# Antibody design against the KH domain of Era

The target was the type-2 KH domain of Era, a GTPase involved in ribosome assembly, from Thermosipho melanesiensis. Its site spanned helices, loops and neighbouring strands.

Target sequence: TYEEIPHSVAVIVEEIKERDNGILYIRANIYVDRNSQKGIIIGNKGTMIKKIGQNARQEIEYLVGGKVFLDLHVKVKR

Starting antibody Fv: VH: QVQLVQSGAEVKKPGASVKVSCKASGYTFEWSFSHWVRQAPGQGLEWMGEILPMYGTPNYNEKFKSRVTMTRDTSTSTVYMELSSLRSEDTAVYYCARSPISQPLDLWGQGTTVTVSS VL: DIQMTQSPSSLSASVGDRVTITCRASQGIIDDLAWYQQKPGKAPKLLIYSADALDTGVPSRFSGSGSGTDFTFTISSLQPEDIATYYCQQYSDLPWTFGQGTKLEIK

Here is the predicted structure of the unmutated complex.
Amino acid sequence: TYEEIPHSVAVIVEEIKERDNGILYIRANIYVDRNSQKGIIIGNKGTMIKKIGQNARQEIEYLVGGKVFLDLHVKVKR
Amino acid sequence: QVQLVQSGAEVKKPGASVKVSCKASGYTFEWSFSHWVRQAPGQGLEWMGEILPMYGTPNYNEKFKSRVTMTRDTSTSTVYMELSSLRSEDTAVYYCARSPISQPLDLWGQGTTVTVSS
Amino acid sequence: DIQMTQSPSSLSASVGDRVTITCRASQGIIDDLAWYQQKPGKAPKLLIYSADALDTGVPSRFSGSGSGTDFTFTISSLQPEDIATYYCQQYSDLPWTFGQGTKLEIK
Repeated sequence: TYEEIPHSVAVIVEEIKERDNGILYIRANIYVDRNSQKGIIIGNKGTMIKKIGQNARQEIEYLVGGKVFLDLHVKVKR
Repeated sequence: QVQLVQSGAEVKKPGASVKVSCKASGYTFEWSFSHWVRQAPGQGLEWMGEILPMYGTPNYNEKFKSRVTMTRDTSTSTVYMELSSLRSEDTAVYYCARSPISQPLDLWGQGTTVTVSS
Repeated sequence: DIQMTQSPSSLSASVGDRVTITCRASQGIIDDLAWYQQKPGKAPKLLIYSADALDTGVPSRFSGSGSGTDFTFTISSLQPEDIATYYCQQYSDLPWTFGQGTKLEIK
């Protein structure tokens, strides 16, 4: 079960490329409106962002039908 | 070039402390977890803890929590592990390693040998 | 804590043999399992992540399979340079834990 995620969050895929082993590399940014929301997404000691990353990877793998390398960052919208 | 470069070997007496450094280059330091893993002679790998440099507060393996301190300096892209109250069984190679969020340890330092002897 | 049990602890095989190492988790970890190769005097090297995904540059003779609690690592045709100790590792829950290792030798 997921922790509540703020409704002001946007997820943007910045890059998709195929690595030489055939696995997709995906760079994605989670954009938040303010620095304080960054802390909520990261969570205590990074535990929230780790859970978000694990679930996102599984969902992306389901959609593409293969294994991926997910490179996830959190940024503040400008 | 993507790499982790660790400080040199240390020889310590029981009861002392050791602080090992690990300098990262070639990747976004703040958004990958930095980990410490140790290996006693002839033994397996033991995870000691992790730190996300963007957050700064580590998660420790409970086995080491009372004696280990992990810190980072984002201006130099360096993580540190300090182990106090050393015992002979702390003799090991100490590795730093990186994991991107939701990935395992895909980059390892060369290791730092710490020898604890009286 | 999730315990990782590797089998066998050591094995000896000939060049060209198919080699299989197993790893069992004490509770379900879905596919958050990695395999590492460690040669004497060197740091471990990631071979496989997500149970069956080869890391960049890893030869195709290496493969992984499994999900949940039971995982398998296979070298389809053993080469002399594959002499190493192999470790499985779960990265589902903290603390991260490794199997005890499998030392692979050439006959």

Residues are numbered sequentially along each chain, not by an antibody scheme. The starting heavy chain reached from target Ile42 and Lys50 to Phe69 and His73, while the light chain lay near target Arg57 and Lys67. All structures and binding outcomes here are computer predictions rather than measurements.

Design 1. Heavy-chain Met54Gln (CDR-H2) and Pro100Ile (CDR-H3) were predicted to weaken binding relative to the starting antibody, which remained the current lead. Met54 had grazed target Lys38 and Ile42, and Pro100 had rested on target Phe69. No reliable complex emerged, though losing proline may have loosened the loop.

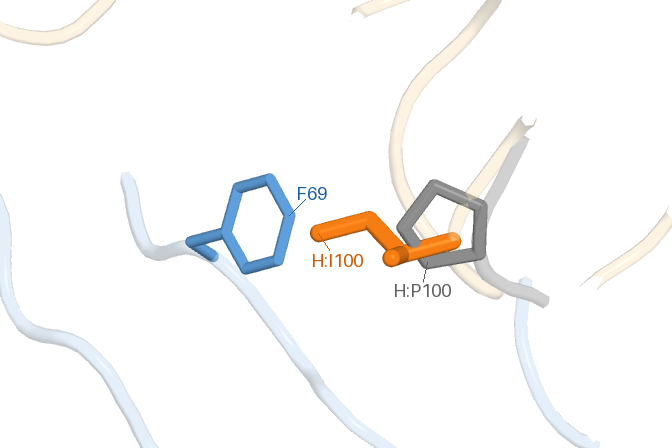
Heavy-chain Pro100Ile near target Phe69, overlaid on the earlier pose, with the old side chain gray, the new one orange and target residues blue. The close-ups each come from a single predicted structure, whose polar contacts are dashed; a bond that most other predictions lack is treated as absent in the text.

Design 2. With light-chain Ile30Phe (CDR-L1) and Leu54Phe (CDR-L2), computed binding went down, and the lead stood. Ile30 had only brushed target Gln58, and Leu54 had hydrogen-bonded to target Asn21 through its backbone. The variant could not be placed with confidence, and those contacts do not explain why.

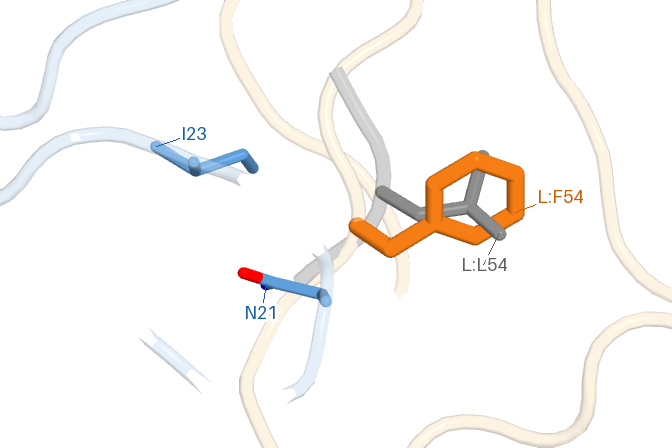
Light-chain Leu54Phe beside target Asn21 and Ile23.

Design 3. Light-chain Asp31Ser and Asp32Tyr, both in CDR-L1, made the antibody less likely to bind, by the model, and were dropped. Both aspartates had formed salt bridges with target Arg57, and Asp31 also with target Lys67. The new pose was uncertain, but neutral side chains would forfeit that charge pairing.

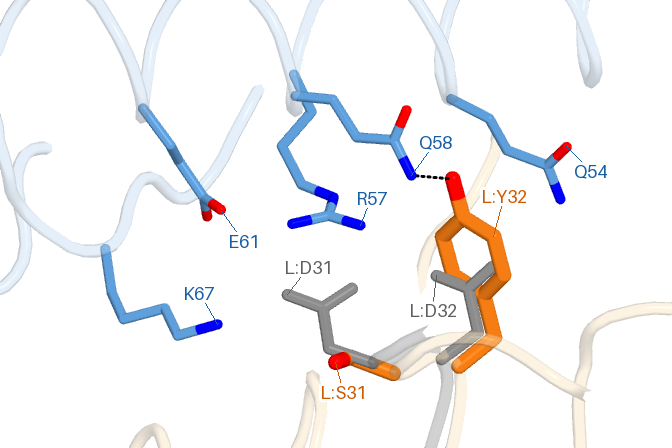
Light-chain Asp31Ser and Asp32Tyr near target Arg57, Glu61 and Lys67.

Design 4. Heavy-chain Tyr55Asp (CDR-H2) and light-chain Ser50His (CDR-L2) were predicted to boost binding greatly, making this the current lead. Asp55 kept tyrosine's contact with target Ile42 but gave up target Asn44 and Lys45. His50 retained serine's hydrogen bonds to target Arg57 and Lys67 and added packing against Arg57. Heavy-chain Leu52 and Met54 settled onto Ile42, and heavy-chain Trp31 bonded to the backbone of target Val74. A smaller residue at 55 may have let the heavy chain seat closer, though neither mutation was tested alone.

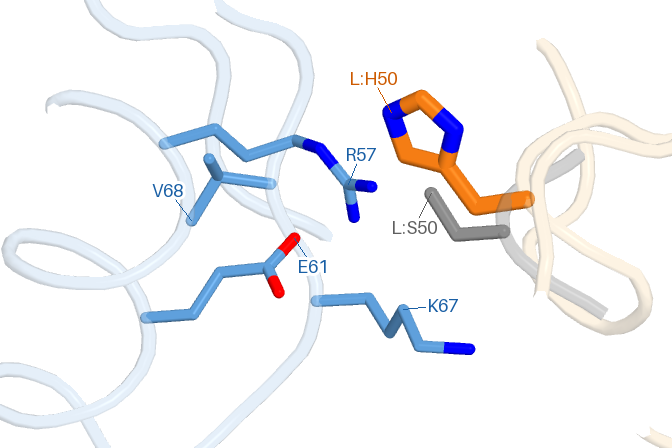
Light-chain Ser50His among target Arg57, Glu61, Lys67 and Val68.

Design 5. Computed binding fell sharply with heavy-chain Leu52Asn (CDR-H2) and Ile101Leu (CDR-H3), so design 4 remained the lead. Leu52 had covered target Ile42, and Ile101 had lain against target Ile49 and Leu72. No dependable pose was found. Polar asparagine plausibly suited Ile42 poorly, and leucine's different branching may have added to the cost.

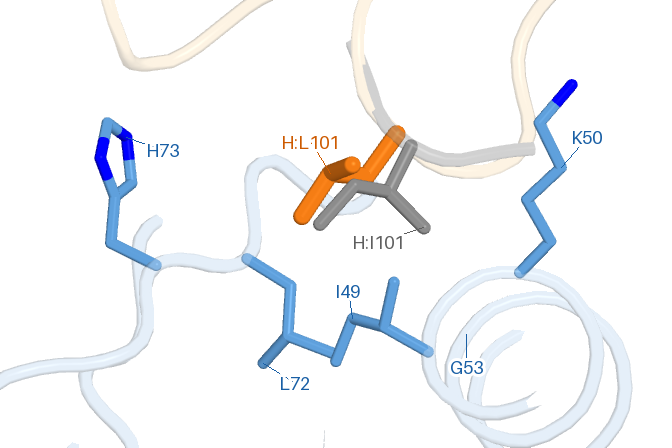
Heavy-chain Ile101Leu near target Ile49 and Leu72.

Design 6. Heavy-chain Phe33Trp (CDR-H1) and Ser102Gly (CDR-H3) were predicted to diminish binding and were not kept. The larger ring still met target Lys50 and also reached target Gly46. Glycine, however, lost serine's hydrogen bond to the Lys50 backbone and its packing on target Gly53, perhaps leaving the loop less well anchored.

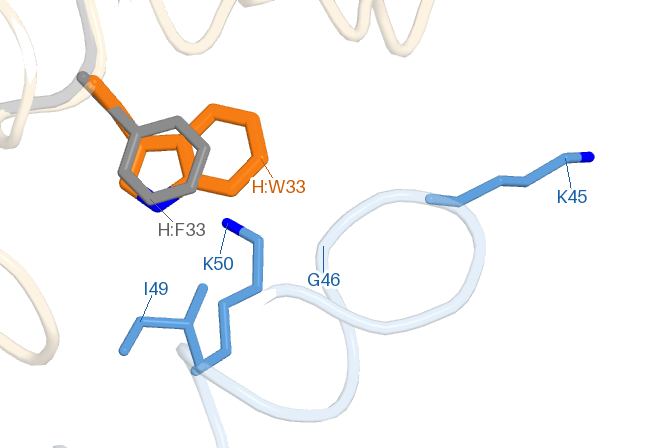
Heavy-chain Phe33Trp beside target Gly46 and Lys50.

Design 7. The model rated heavy-chain Met54Leu (CDR-H2) with Gln103Leu (CDR-H3) far less likely to bind, leaving the lead unchanged. Met54 had touched target Ile42, while Gln103 had packed against target Phe69 and Leu70 and hydrogen-bonded to the Leu70 backbone. The pose was unresolved, but leucine's side chain could not have supplied that bond.

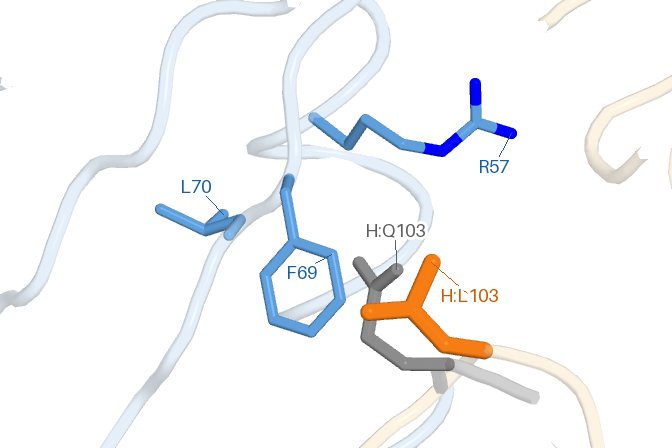
Heavy-chain Gln103Leu near target Arg57, Phe69 and Leu70.

Design 8. Heavy-chain Gln103Gly with the light-chain reversion His50Ser lowered computed binding, and both were discarded. Glycine made no lasting contact where glutamine had met target Phe69 and Leu70. Ser50 held target Lys67 but let go of target Arg57. Either loss could have mattered.

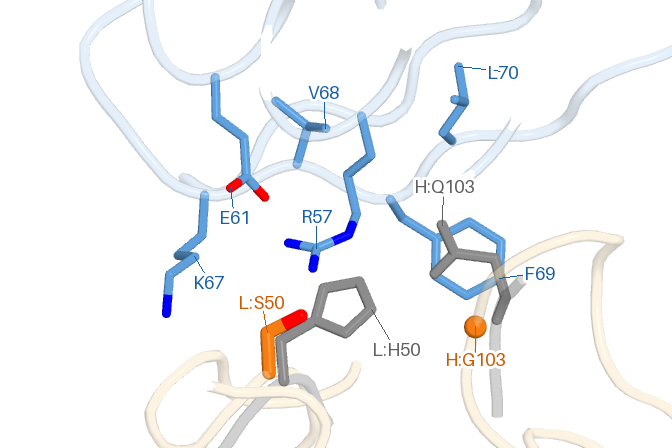
Light-chain His50Ser and heavy-chain Gln103Gly near target Arg57, Lys67, Phe69 and Leu70.

Design 9. Heavy-chain Trp31Ser (CDR-H1), paired with light-chain His50Ser, was predicted to weaken binding severely and was set aside. Tryptophan had spanned target Lys38, Ile42, His73 and Val74, whereas serine reached only His73, albeit with a hydrogen bond. Ser50 again lost target Arg57. Since design 8 shared that reversion and suffered less, removing the broad indole ring probably cost more than removing heavy-chain Gln103.

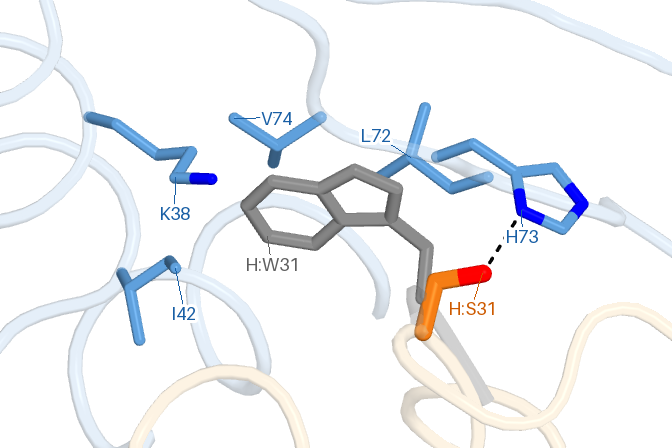
Heavy-chain Trp31Ser near target Lys38, Ile42, His73 and Val74.

Design 10. Heavy-chain Asp106Glu (CDR-H3) and light-chain Asp31Glu sent computed binding far down, and the lead held. Glu106 stayed on target Phe69 and gained a salt bridge to target Arg19, while light-chain Asp55 lost its own to that arginine. Glu31 kept target Lys67 but lost Arg57 and lay near the like-charged target Glu61. With charge unchanged, side-chain length was the likely problem.

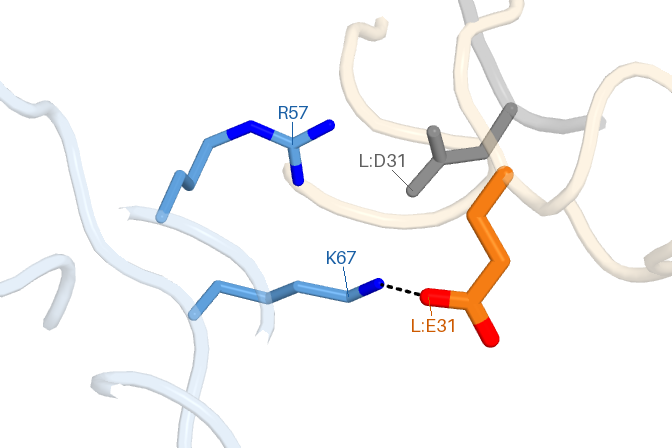
Light-chain Asp31Glu beside target Arg57 and Lys67.

Design 11. Heavy-chain Ser102Thr and the light-chain framework mutation Tyr49His were predicted to diminish binding greatly, and neither was retained. Threonine lay against target Gly53 and Gln54 but lacked serine's bond to the target Lys50 backbone. Histidine left target Phe69 and merely skimmed target Ile23. Heavy-chain Leu52 and Met54 also came off target Ile42, suggesting a wider shift.

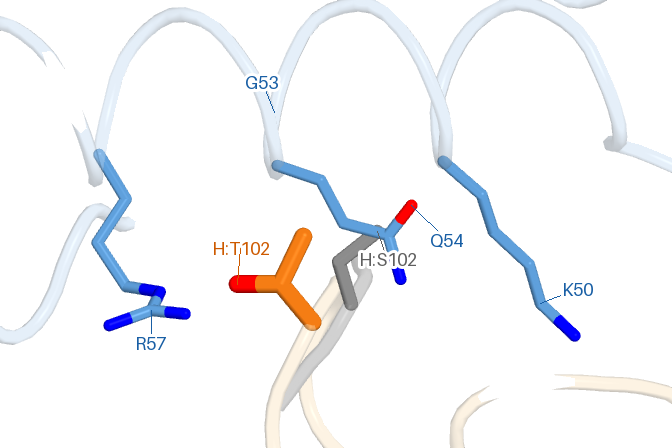
Heavy-chain Ser102Thr near target Lys50, Gly53 and Gln54.

Design 12. With heavy-chain Asp55Glu and Ile101Leu, the antibody was much less likely to bind, by the model, so design 4 stayed ahead. Glu55 added packing and a backbone bond at target Lys45, and Leu101 kept target Ile49 and Leu72. Yet heavy-chain Leu52 and Met54 left target Ile42, and heavy-chain Trp31 lost its bond to target Val74. This echoed the starting pose, consistent with longer residues at 55 holding the loop away.

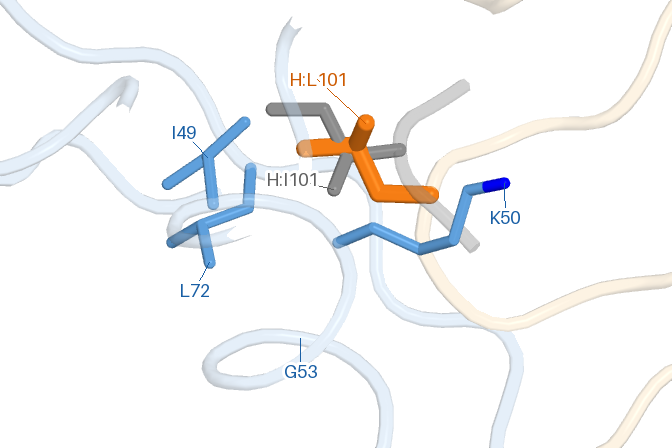
Heavy-chain Ile101Leu among target Ile49, Lys50, Gly53 and Leu72.

Design 13. Heavy-chain Ile101Met and Asp106Val caused a steep drop in computed binding and were abandoned. The original residues had contacted target Ile49 and Leu72, and target Phe69, respectively; the variant had no trustworthy pose. Together with the leucine designs, this suggested a preference for β-branched isoleucine at 101, although another mutation always accompanied its replacement.

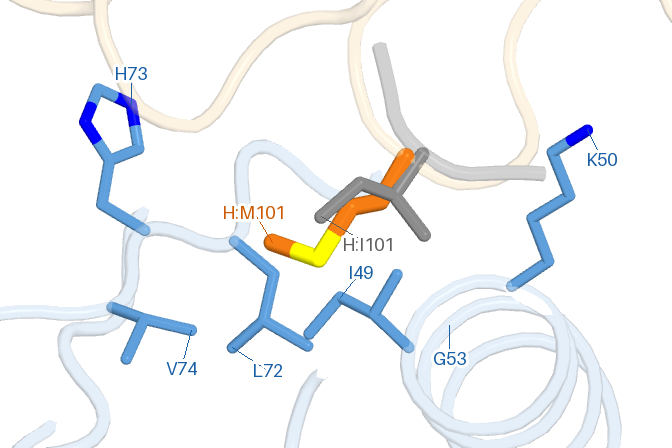
Heavy-chain Ile101Met near target Ile49, Leu72 and Val74.

Design 14. Heavy-chain Thr28Ile (CDR-H1) and Pro58Thr (CDR-H2) were predicted to strengthen binding, and this became the current lead. Ile28 rested on target His73 as threonine had. Proline had scarcely reached target Lys45, whereas Thr58 hydrogen-bonded to it through its backbone, possibly because replacing proline freed an amide NH. Heavy-chain Met54 also gained target Lys38.

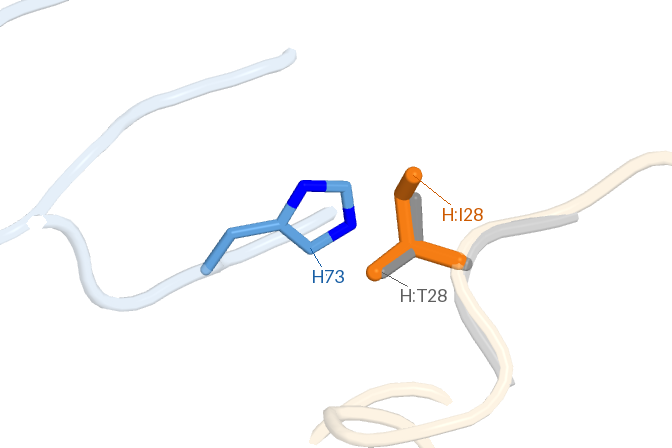
Heavy-chain Thr28Ile beside target His73.

Design 15. Heavy-chain Asp106Ala and light-chain Tyr49Phe left computed binding about level, so design 14 remained the lead. Both positions still touched target Phe69. Unless opposing effects cancelled, neither the carboxylate nor the hydroxyl contributed much.

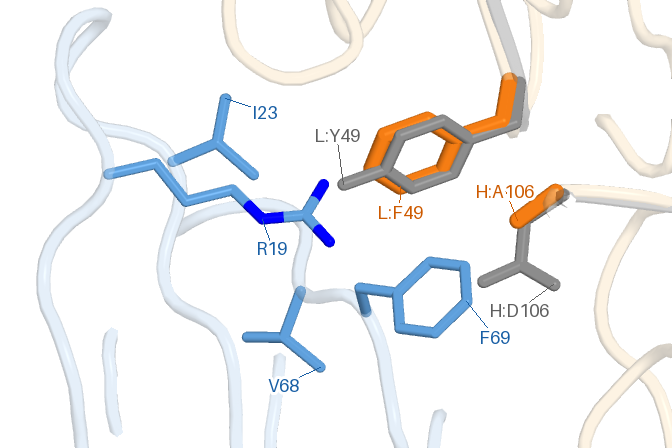
Light-chain Tyr49Phe and heavy-chain Asp106Ala near target Ile23 and Phe69.

Design 16. Predicted binding weakened greatly with heavy-chain Asn59Asp (CDR-H2) and light-chain His50Met, which went no further. Asp59 still touched target Lys45 but lost the hydrogen bond to its backbone, plausibly because aspartate lacks asparagine's donor. Met50 packed against target Arg57, Lys67 and Phe69 but lacked the bond histidine made to the target Val68 backbone in the lead.

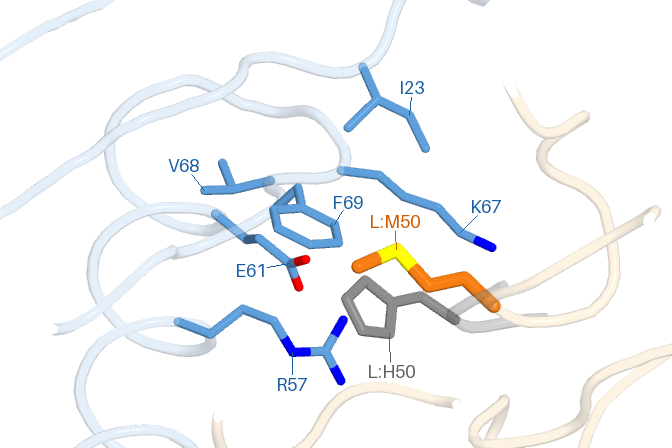
Light-chain His50Met among target Arg57, Lys67, Val68 and Phe69.

Design 17. Heavy-chain Pro100Ile and light-chain Thr56Ser (CDR-L2) made binding far less likely, by the model, and the lead was unchanged. Ile100 kept target Phe69 and added target Asp71, while light-chain position 56 stayed peripheral, near target Arg19. Heavy-chain Trp31 lost target His73, and heavy-chain Gln103 traded packing on target Leu70 for a backbone bond. As in design 1, proline may have been shaping the loop.

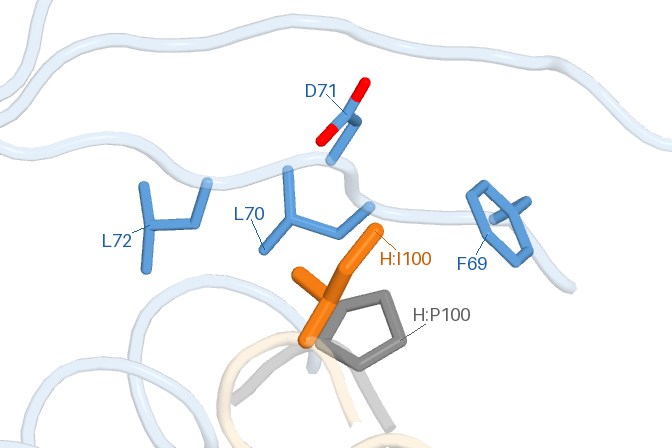
Heavy-chain Pro100Ile near target Phe69 and Asp71.

Design 18. With the heavy-chain reversion Ile28Thr and light-chain Asp55Trp (CDR-L2), computed binding went up, giving a new lead. Thr28 still touched target His73. Trp55 surrendered the salt bridge to target Arg19, kept a backbone bond to target Asn21, and spread over target Ile23 and Phe69. Covering that hydrophobic patch probably outweighed the lost charge pair.

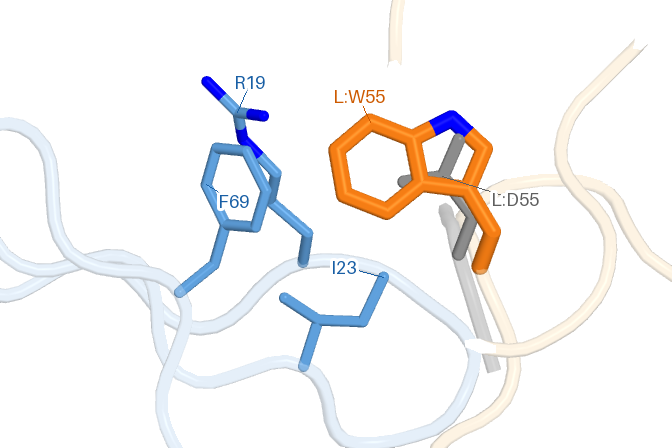
Light-chain Asp55Trp near target Arg19, Ile23 and Phe69.

Design 18 was the best overall, with a confidently modelled interface and predicted binding far above the start. It carried heavy-chain Tyr55Asp and Pro58Thr and light-chain Ser50His and Asp55Trp, although Thr58's bond to target Lys45 was absent from its final model.

Final sequences: VH: QVQLVQSGAEVKKPGASVKVSCKASGYTFEWSFSHWVRQAPGQGLEWMGEILPMDGTTNYNEKFKSRVTMTRDTSTSTVYMELSSLRSEDTAVYYCARSPISQPLDLWGQGTTVTVSS VL: DIQMTQSPSSLSASVGDRVTITCRASQGIIDDLAWYQQKPGKAPKLLIYHADALWTGVPSRFSGSGSGTDFTFTISSLQPEDIATYYCQQYSDLPWTFGQGTKLEIK

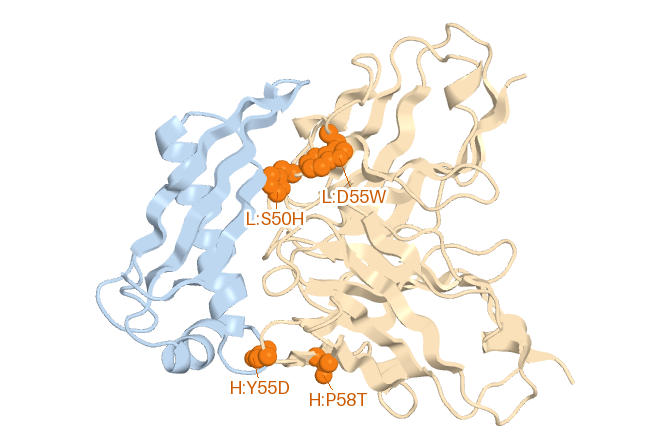
The final complex, with the target pale blue, the antibody pale orange and side chains differing from the start as orange spheres.

The predictions favored close cover of the target's hydrophobic patches, though paired mutations leave each position's role an inference. Around target Ile42, they favored a large aromatic at heavy-chain 31, nonpolar Leu52 and Met54, and short Asp55. Target Ile49 suited heavy-chain Ile101, while target Phe69 suited heavy-chain Pro100 and aromatics at light-chain 49 and 55.

Polar contacts seemed to need precise reach. The favored designs placed light-chain Asp31, Asp32 and His50 against the basic patch of target Arg57 and Lys67, and retained heavy-chain Glu50 opposite target Lys50. Heavy-chain Asn59, Ser102 and Gln103 met the target at Lys45, Lys50 and Leu70, where side chains able to hydrogen-bond to backbone were preferred. Heavy-chain 28 appeared tolerant, as did alanine at heavy-chain 106.

The predictions argued against shrinking heavy-chain Trp31, neutralizing or lengthening the CDR-L1 aspartates, and replacing heavy-chain residues 100 to 103, even conservatively.